Q: Which surface of this GNAT family acetyltransferase does the minibinder cover?

The target: MRATERPTFESEASKVIYEYVERHGTAKRNVLLDVAPVPSDEFRTELDRLKSRGYLEEDGGTLQLALDVGTIEEHDTDAGIVTIRPGRQRDFEGLIDAIRDVTSEETYVVAETIAEQLLYDEAVTRHNRVESRVFFVATLGEEVVGWTHLDLPQVSRIRETAQQTVGVKEDYRGAGIGSLLLRRGLDWAEANGFRKVYNSVPMTNDRALEFLGDHDWETEAIRRDHYTIGDEHVDEVMMAYRF

The starting binder: MKKEEVEEFLKYLKFLAEEFKKYPDLDPEVVEDIIEAIEEDPEKMEDYLETYDELVLMYLEYRKKWIRENR

Computed backbone of the complex, before any changes:
Amino acid sequence: MRATERPTFESEASKVIYEYVERHGTAKRNVLLDVAPVPSDEFRTELDRLKSRGYLEEDGGTLQLALDVGTIEEHDTDAGIVTIRPGRQRDFEGLIDAIRDVTSEETYVVAETIAEQLLYDEAVTRHNRVESRVFFVATLGEEVVGWTHLDLPQVSRIRETAQQTVGVKEDYRGAGIGSLLLRRGLDWAEANGFRKVYNSVPMTNDRALEFLGDHDWETEAIRRDHYTIGDEHVDEVMMAYRF
Amino acid sequence: MKKEEVEEFLKYLKFLAEEFKKYPDLDPEVVEDIIEAIEEDPEKMEDYLETYDELVLMYLEYRKKWIRENR
């Protein structure tokens, strides 16, 4: 399923099954059977319909969302062999750790917000009738050392525009991992029909502004005194990349 | 106006109304009134397309703020 495609359901059972998986990140088949408001033969039919439509995928009796998020990449870097891949539910704790490492710096307000949203949602991937959210992770061995995520509202007038955020743990910066993550998210966005990607950055975050500028992102708008960081009001810089 | 397009739009509105119910300061009646208006007169769907988009954007911004303030 494409991230710009709004999910639609022909039955209440399909809706309940899909929304349970979407809300929990993954679900066992037998758990879904228990929550579905239908007998087991009808459940099987509805689940097969969701899979055939490309909404859900099943591996070993476990269901997850079937978004078209691409493949696994390996890159040889000064930090070692870095894997860039779609974020999955198993990455939840590693994502929280990476985001919190990055937000120990006072000027990364957007990354703080996503950690809170992940903790509230408990699901890494979101895809419903009002929003879509996908993660890509950078791993070194089993450790999540960085991420990017893309958020889009499911609204007709801005469906081709997404927000992208990138972060890399402090100890792993300077090896090009942020650039790999940024490019992976941009390539995914282009492949999914987006025309523009943006990010909101505090004016005081010189590293983020320079990083995005070095990757051909441009300032699109400035919103004065948009943030309160410490005891100061800080402007928001809206950076954008157009395909 | 195609009946299928109106029915699909009503499903989007119904989903949004259910999302509003999850938060104490969101009023699902705002969305439910739109649903009722379109159910009584399907030609009104076009009048609410822009309003729906605005409600979704407002909902997403409110939820981000609510989560930040209530963790």
């Amino acid at each position: 399923m494409r991230a710009t495609e709004r999910p639609t359901f022909e039955s209440e059972a399909s809706k309940v099954i899909y929304e349970y998986v979407e809300r929990h990140g993954t679900a066992k088949r037998n758990v879904l059977l228990d929550v579905a408001p239908v007998p087991s033969d009808e459940f099987r039919t509805e689940l097969d319909r969701l899979k055939s439509r490309g909404y859900l995928e099943e591996d070993g009796g476990t269901l997850q969302l079937a978004l078209d998020v691409g493949t696994i990449e390996e890159h040889d870097t000064d930090a070692g062999i870095v894997t860039i891949r779609p974020g999955r539910q198993r990455d939840f704790e590693g994502l929280i750790d990476a985001i919190r490492d990055v937000t120990s710096e006072e000027t990364y307000v957007v990354a703080e917000t996503i950690a809170e949203q992940l903790l509230y949602d408990e699901a890494v991937t979101r895809h419903n009738r009002v929003e879509s959210r996908v993660f890509f992770v950078a791993t070194l061995g089993e450790e999540v050392v960085g991420w990017t995520h893309l958020d889009l509202p499911q609204v007709s007038r801005i469906r081709e525009t997404a927000q992208q955020t990138v972060g890399v743990k402090e100890d792993y910066r300077g090896a090009g991992i942020g650039s790999l993550l940024l490019r992976r998210g941009l390539d995914w966005a282009e492949a999914n029909g987006f025309r523009k990607v943006y990010n909101s950055v505090p004016m005081t975050n010189d590293r983020a502004l320079e990083f995005l500028g070095d990757h051909d992102w441009e300032t699109e708008a400035i919103r004065r005194d948009h943030y309160t960081i410490g005891d100061e009001h800080v402007d928001e810089v809206m950076m954008a990349y157009r395909f | 106006m195609k009946k299928e397009e109106v029915e699909e739009f009503l499903k989007y509105l119904k989903f949004l109304a259910e999302e509003f119910k999850k938060y104490p300061d969101l009023d699902p009646e705002v969305v439910e009134d739109i649903i009722e208006a379109i159910e009584e007169d399907p030609e009104k769907m076009e009048d609410y397309l822009e309003t729906y988009d605005e409600l979704v954007l407002m909902y997403l911004e409110y939820r981000k703020k609510w989560i930040r303030e209530n963790r």

A: It covers a patch of loops, bordered by a helix and some strand residues, using mainly its own helices 1 and 3. All structures and binding outcomes here are predictions, not measurements. Each mutant is compared with the reference, the best design so far.

Q: What does E8→Q do in helix 1?

A: It is predicted to bind much more weakly. Binder E8 rests against target T8, and the mutant cannot be placed reliably. Glutamine keeps the shape but drops the charge, so the charge may matter, although the T8 contact does not explain why.

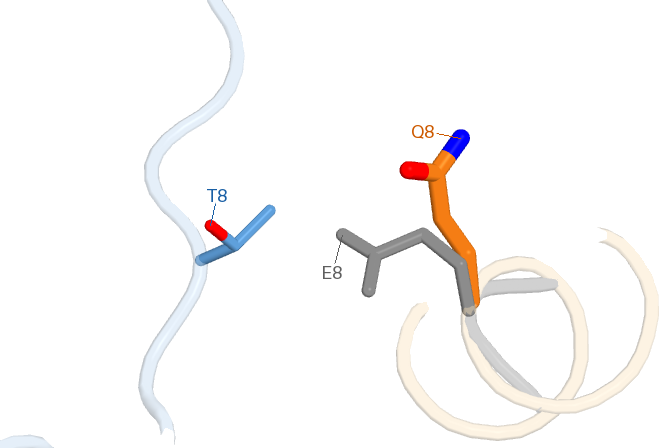
E8→Q overlaid on the reference pose by target T8, with the old side chain gray, the new one orange and target residues blue. In every panel, a dashed line is a polar contact in that particular model; only those that persist from model to model count as bonds in the text.

Q: How does L60→T fare in helix 3?

A: The modelled interaction gets far weaker. L60 lies against target E131 and P153, and with threonine no dependable pose emerges. A shorter, more polar side chain probably cannot fill that space, and it also suits a helix less well.

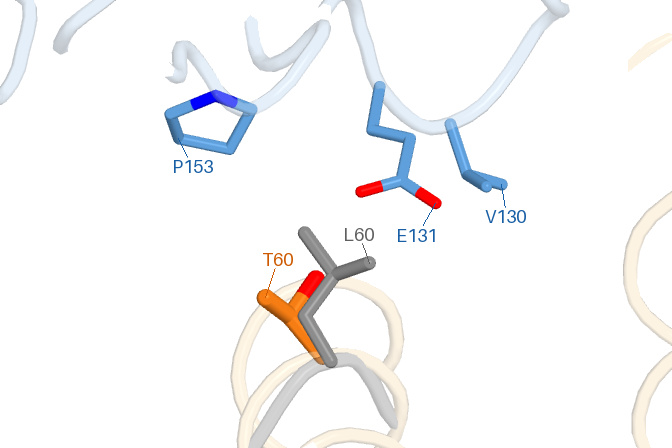
L60→T overlaid on the reference pose, near target V130, E131 and P153.

Q: What about K11→S + D53→I?

A: Predicted binding is much weaker, and the pose becomes uncertain. K11 only grazes target F9 and R129, whereas D53 hydrogen-bonds to the target loop at S156 and R157 and forms a salt bridge with R157. Isoleucine can do neither, making it the likelier cause, but the mutations are not separated.

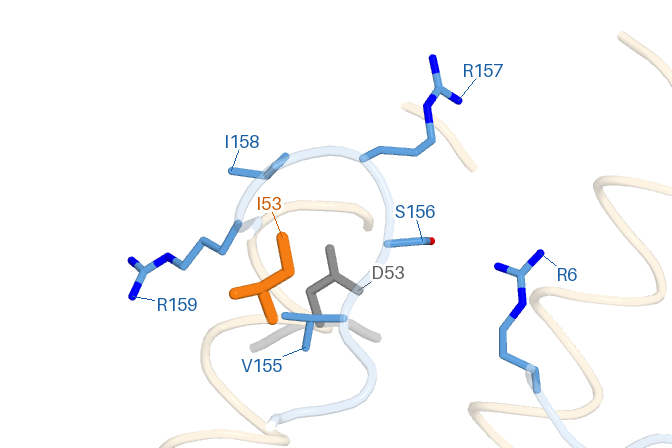
D53→I beside target V155, S156 and R157.

Q: And Y12→N, in helix 1?

A: This mutant is predicted to bind much more tightly. Y12 lies against target R6 and R129. Asparagine keeps the R6 contact and hydrogen-bonds to R129, while binder K11 now leans on R129 despite their shared charge. A compact hydrogen-bonding group seems to suit these arginines better than a bulky ring. This becomes the reference.

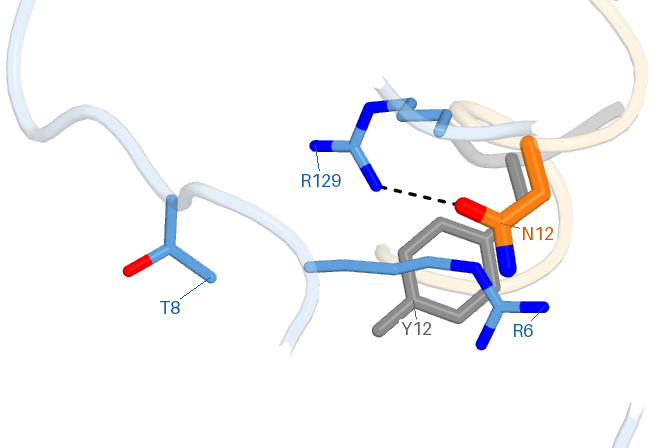
Y12→N with target R6, T8 and R129.

Q: What comes of F15→Y + L49→E?

A: The pair strongly outperforms in silico. Y15 keeps phenylalanine's contacts with target N128, R129 and V130, and its hydroxyl adds a hydrogen bond to N128. Position 49, in helix 3, makes no lasting contact before or after. The new bond is a plausible explanation, though E49 could contribute indirectly. Both are carried forward.

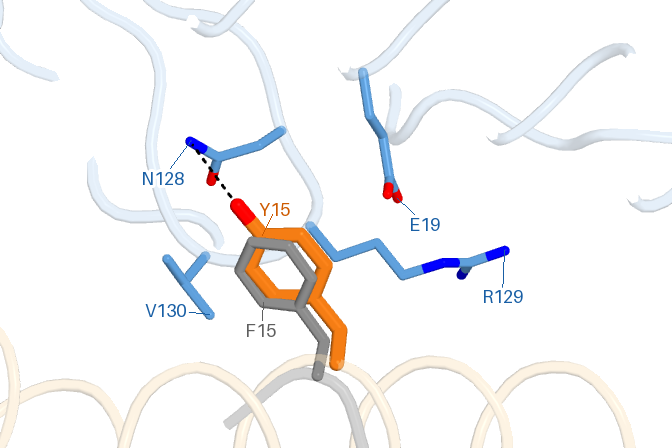
F15→Y with target E19, N128, R129 and V130.

Q: How does E8→I + L16→F compare?

A: It is predicted to be highly deleterious, and the binder has no clear placement. In this reference, E8 forms a salt bridge with target R129, which isoleucine cannot supply. L16 only brushes target V130, and a larger ring might crowd its surroundings. Either mutation could be responsible.

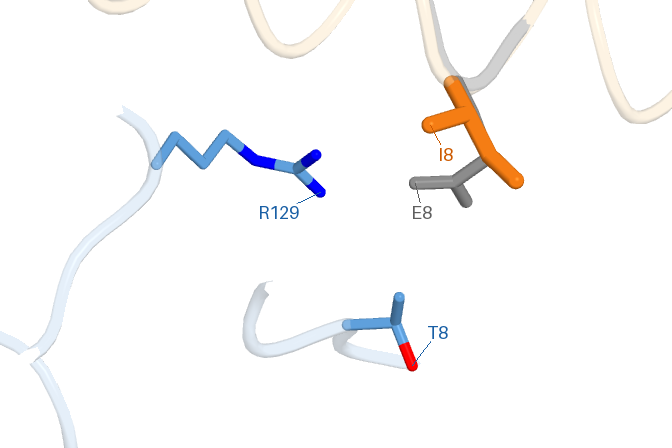
E8→I overlaid on the reference pose, near target T8 and R129.

Q: What happens with E8→N + K64→L?

A: Predicted binding is far weaker, with no trustworthy pose. Asparagine removes the charge that pairs with target R129, and leucine replaces a lysine lying against target T113. The result fits a need for an acid at binder position 8, though K64→L may share the blame.

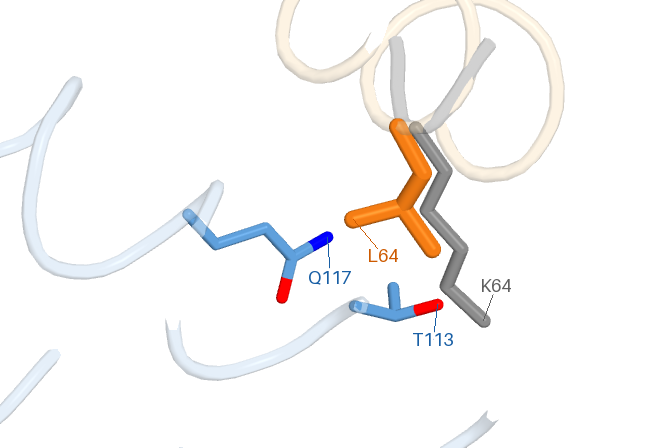
K64→L overlaid on the reference pose, near target T113 and Q117.

Q: And E61→D, in helix 3?

A: It is predicted to be neutral. Neither acid keeps up a contact with the target, so shortening this side chain probably matters little. The reference stays.

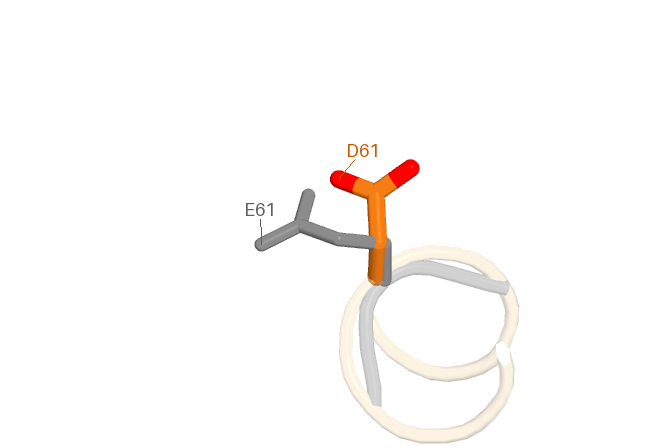
E61→D, with no target residue near enough to be drawn.

Q: What is the effect of Y59→E + I67→Q?

A: The mutant underperforms badly in silico. Y59 rests on target V130, a contact glutamate loses. I67 lies across target E116, Q117 and Y120, and glutamine keeps only Q117 and Y120. Binder R68 also lets go of E116, while binder R63 trades its salt bridge with target D121 for one with E131. Losing hydrophobic surface may loosen helix 3, but neither mutation is isolated.

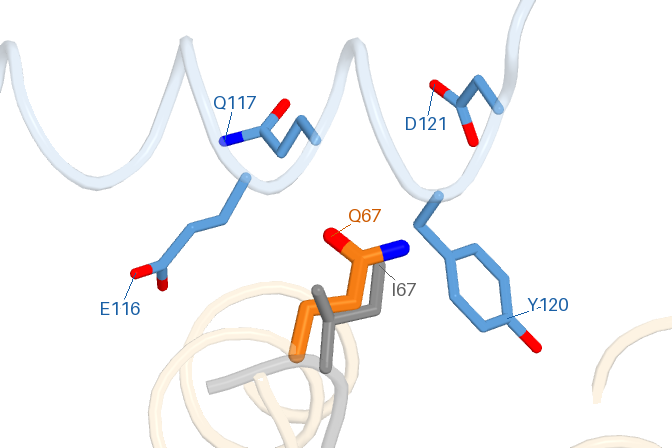
I67→Q with target E116, Q117, Y120 and D121.

Q: What does D53→E do?

A: The modelled interaction is about as strong as before. Glutamate still touches target V155 and R157 and hydrogen-bonds to S156. It loses the salt bridge with R157 but adds a bond to the S156 backbone. Given the earlier isoleucine mutant, hydrogen bonding to this loop may matter more than that particular ion pair. D53 is kept.

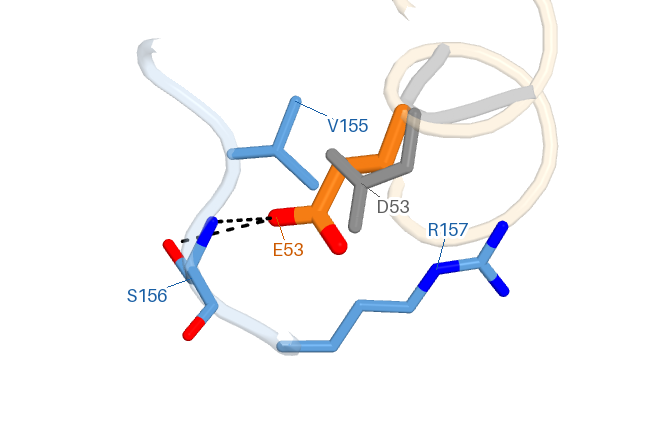
D53→E with target V155, S156 and R157.

Q: How about E8→I + L57→N?

A: It is predicted to bind far more weakly, without a settled pose. E8's salt bridge with target R129 is again impossible, and a small polar residue replaces L57, which nestles against target P153, V155 and I158. Asparagine looks ill suited to that hydrophobic patch, but E8→I appears in another much weaker mutant, so the cost of L57→N is unknown.

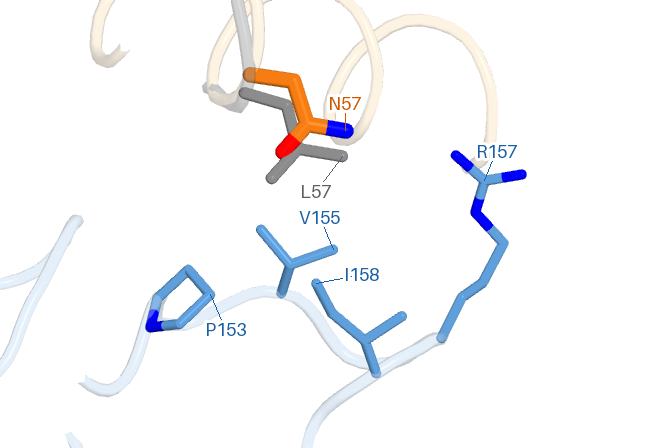
L57→N overlaid on the reference pose, near target P153, V155 and I158.

Q: And Y52→E + R71→K?

A: Predicted binding is essentially unchanged. Y52, in helix 3, only skims target R6, R129, V130 and Q154, while glutamate forms a salt bridge with R6. At the binder's tail, lysine preserves arginine's salt bridge with target E116. The added ion pair brings no evident gain, perhaps because exposed charges are already well solvated. Neither mutation is kept.

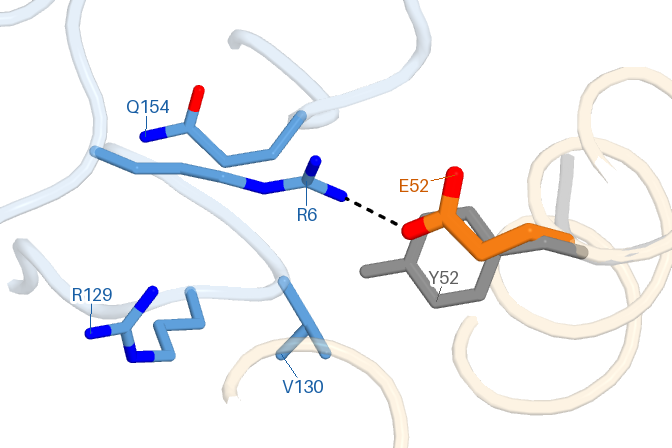
Y52→E with target R6, R129, V130 and Q154.

Q: What about R68→E, near the end of helix 3?

A: The mutation is predicted to be neutral. R68 hydrogen-bonds to target T113 and forms a salt bridge with E116, whereas glutamate merely touches T113. Those bonds appear dispensable, possibly because binder R71 also pairs with E116. The reference stands.

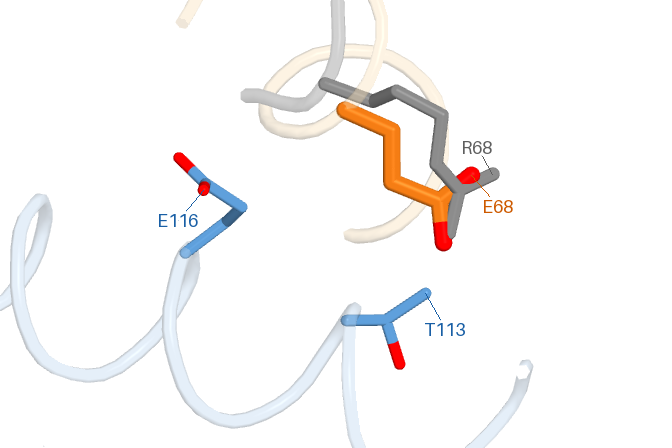
R68→E with target T113 and E116.

Q: How does K11→E + Y52→P turn out?

A: It performs about like the reference in silico. Binder E11 still lies against target R129, without lysine's like-charge pairing, and forms a salt bridge with target K15. Proline gives up the light contacts of Y52 and may strain helix 3. Gains and losses could cancel, or both positions may simply be tolerant. Neither mutation carries forward.

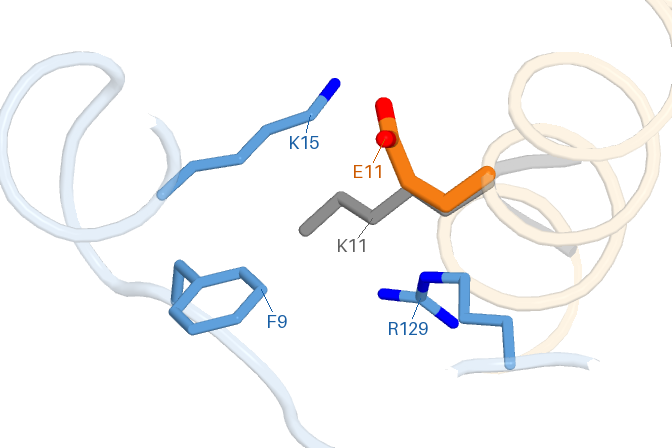
K11→E with target F9, K15 and R129.

Q: What follows from W66→R + R71→Q?

A: The modelled interaction gets weaker. W66 rests against target Y120, a contact arginine loses. Q71 still touches target E116 but has no charge for a salt bridge. Nearby, binder K64 loses its contact with T113, and R63 switches from target D121 to E131. The end of helix 3 seems less well seated, though either mutation could be the cause.

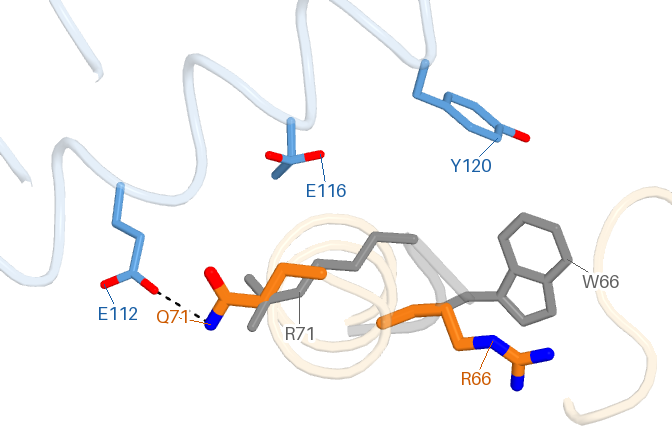
W66→R + R71→Q with target E112, E116 and Y120.

Q: And E54→M, in helix 3?

A: Predicted binding holds about level. E54 forms a salt bridge with target R157, while methionine has no persistent contact. Binder E50 and D53 also pair with R157 in the reference, which may make E54 redundant. The mutation is not kept.

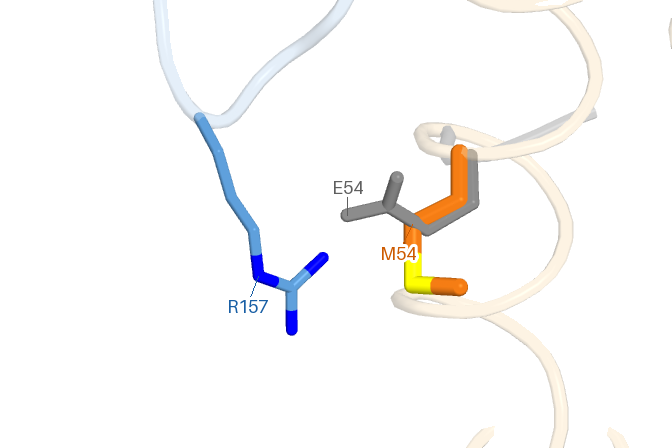
E54→M beside target R157.

Q: Which design is best overall?

A: The one carrying Y12→N + F15→Y + L49→E. It is predicted to bind much more tightly than the start, and its interface is modelled with confidence.

Its sequence: MKKEEVEEFLKNLKYLAEEFKKYPDLDPEVVEDIIEAIEEDPEKMEDYEETYDELVLMYLEYRKKWIRENR

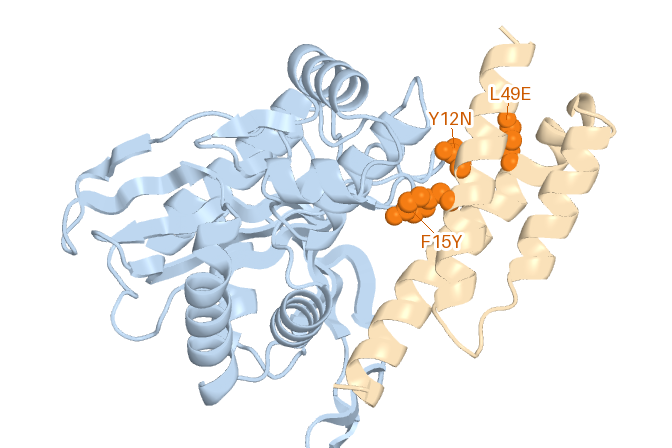
The final complex, with the target pale blue, the binder pale orange and the side chains that differ from the start as orange spheres.

Q: What does this target want from a binder?

A: On helix 1, the predictions favor polar partners for the target loop around N128 and R129: glutamate at binder position 8, asparagine at 12, and tyrosine at 15, whose ring lies along the loop while its hydroxyl bonds to N128. The tyrosine's benefit is seen only together with L49→E.

On helix 3, they favor leucine at 60, against target E131 and P153, and an acid at 53 that can hydrogen-bond to S156. Paired mutations suggest, less firmly, keeping hydrophobic L57 by target P153, V155 and I158, Y59 by V130, and W66 and I67 by Y120, along with a positive charge at 71 for E116.

The changes to avoid are removing the charge at 8, putting a small polar residue at 60 and, probably, making 53 hydrophobic or the other hydrophobic contacts polar. Binder positions 54, 61 and 68 tolerate the substitutions tried, and mutants that add salt bridges from 11 or 52 bring no net predicted gain.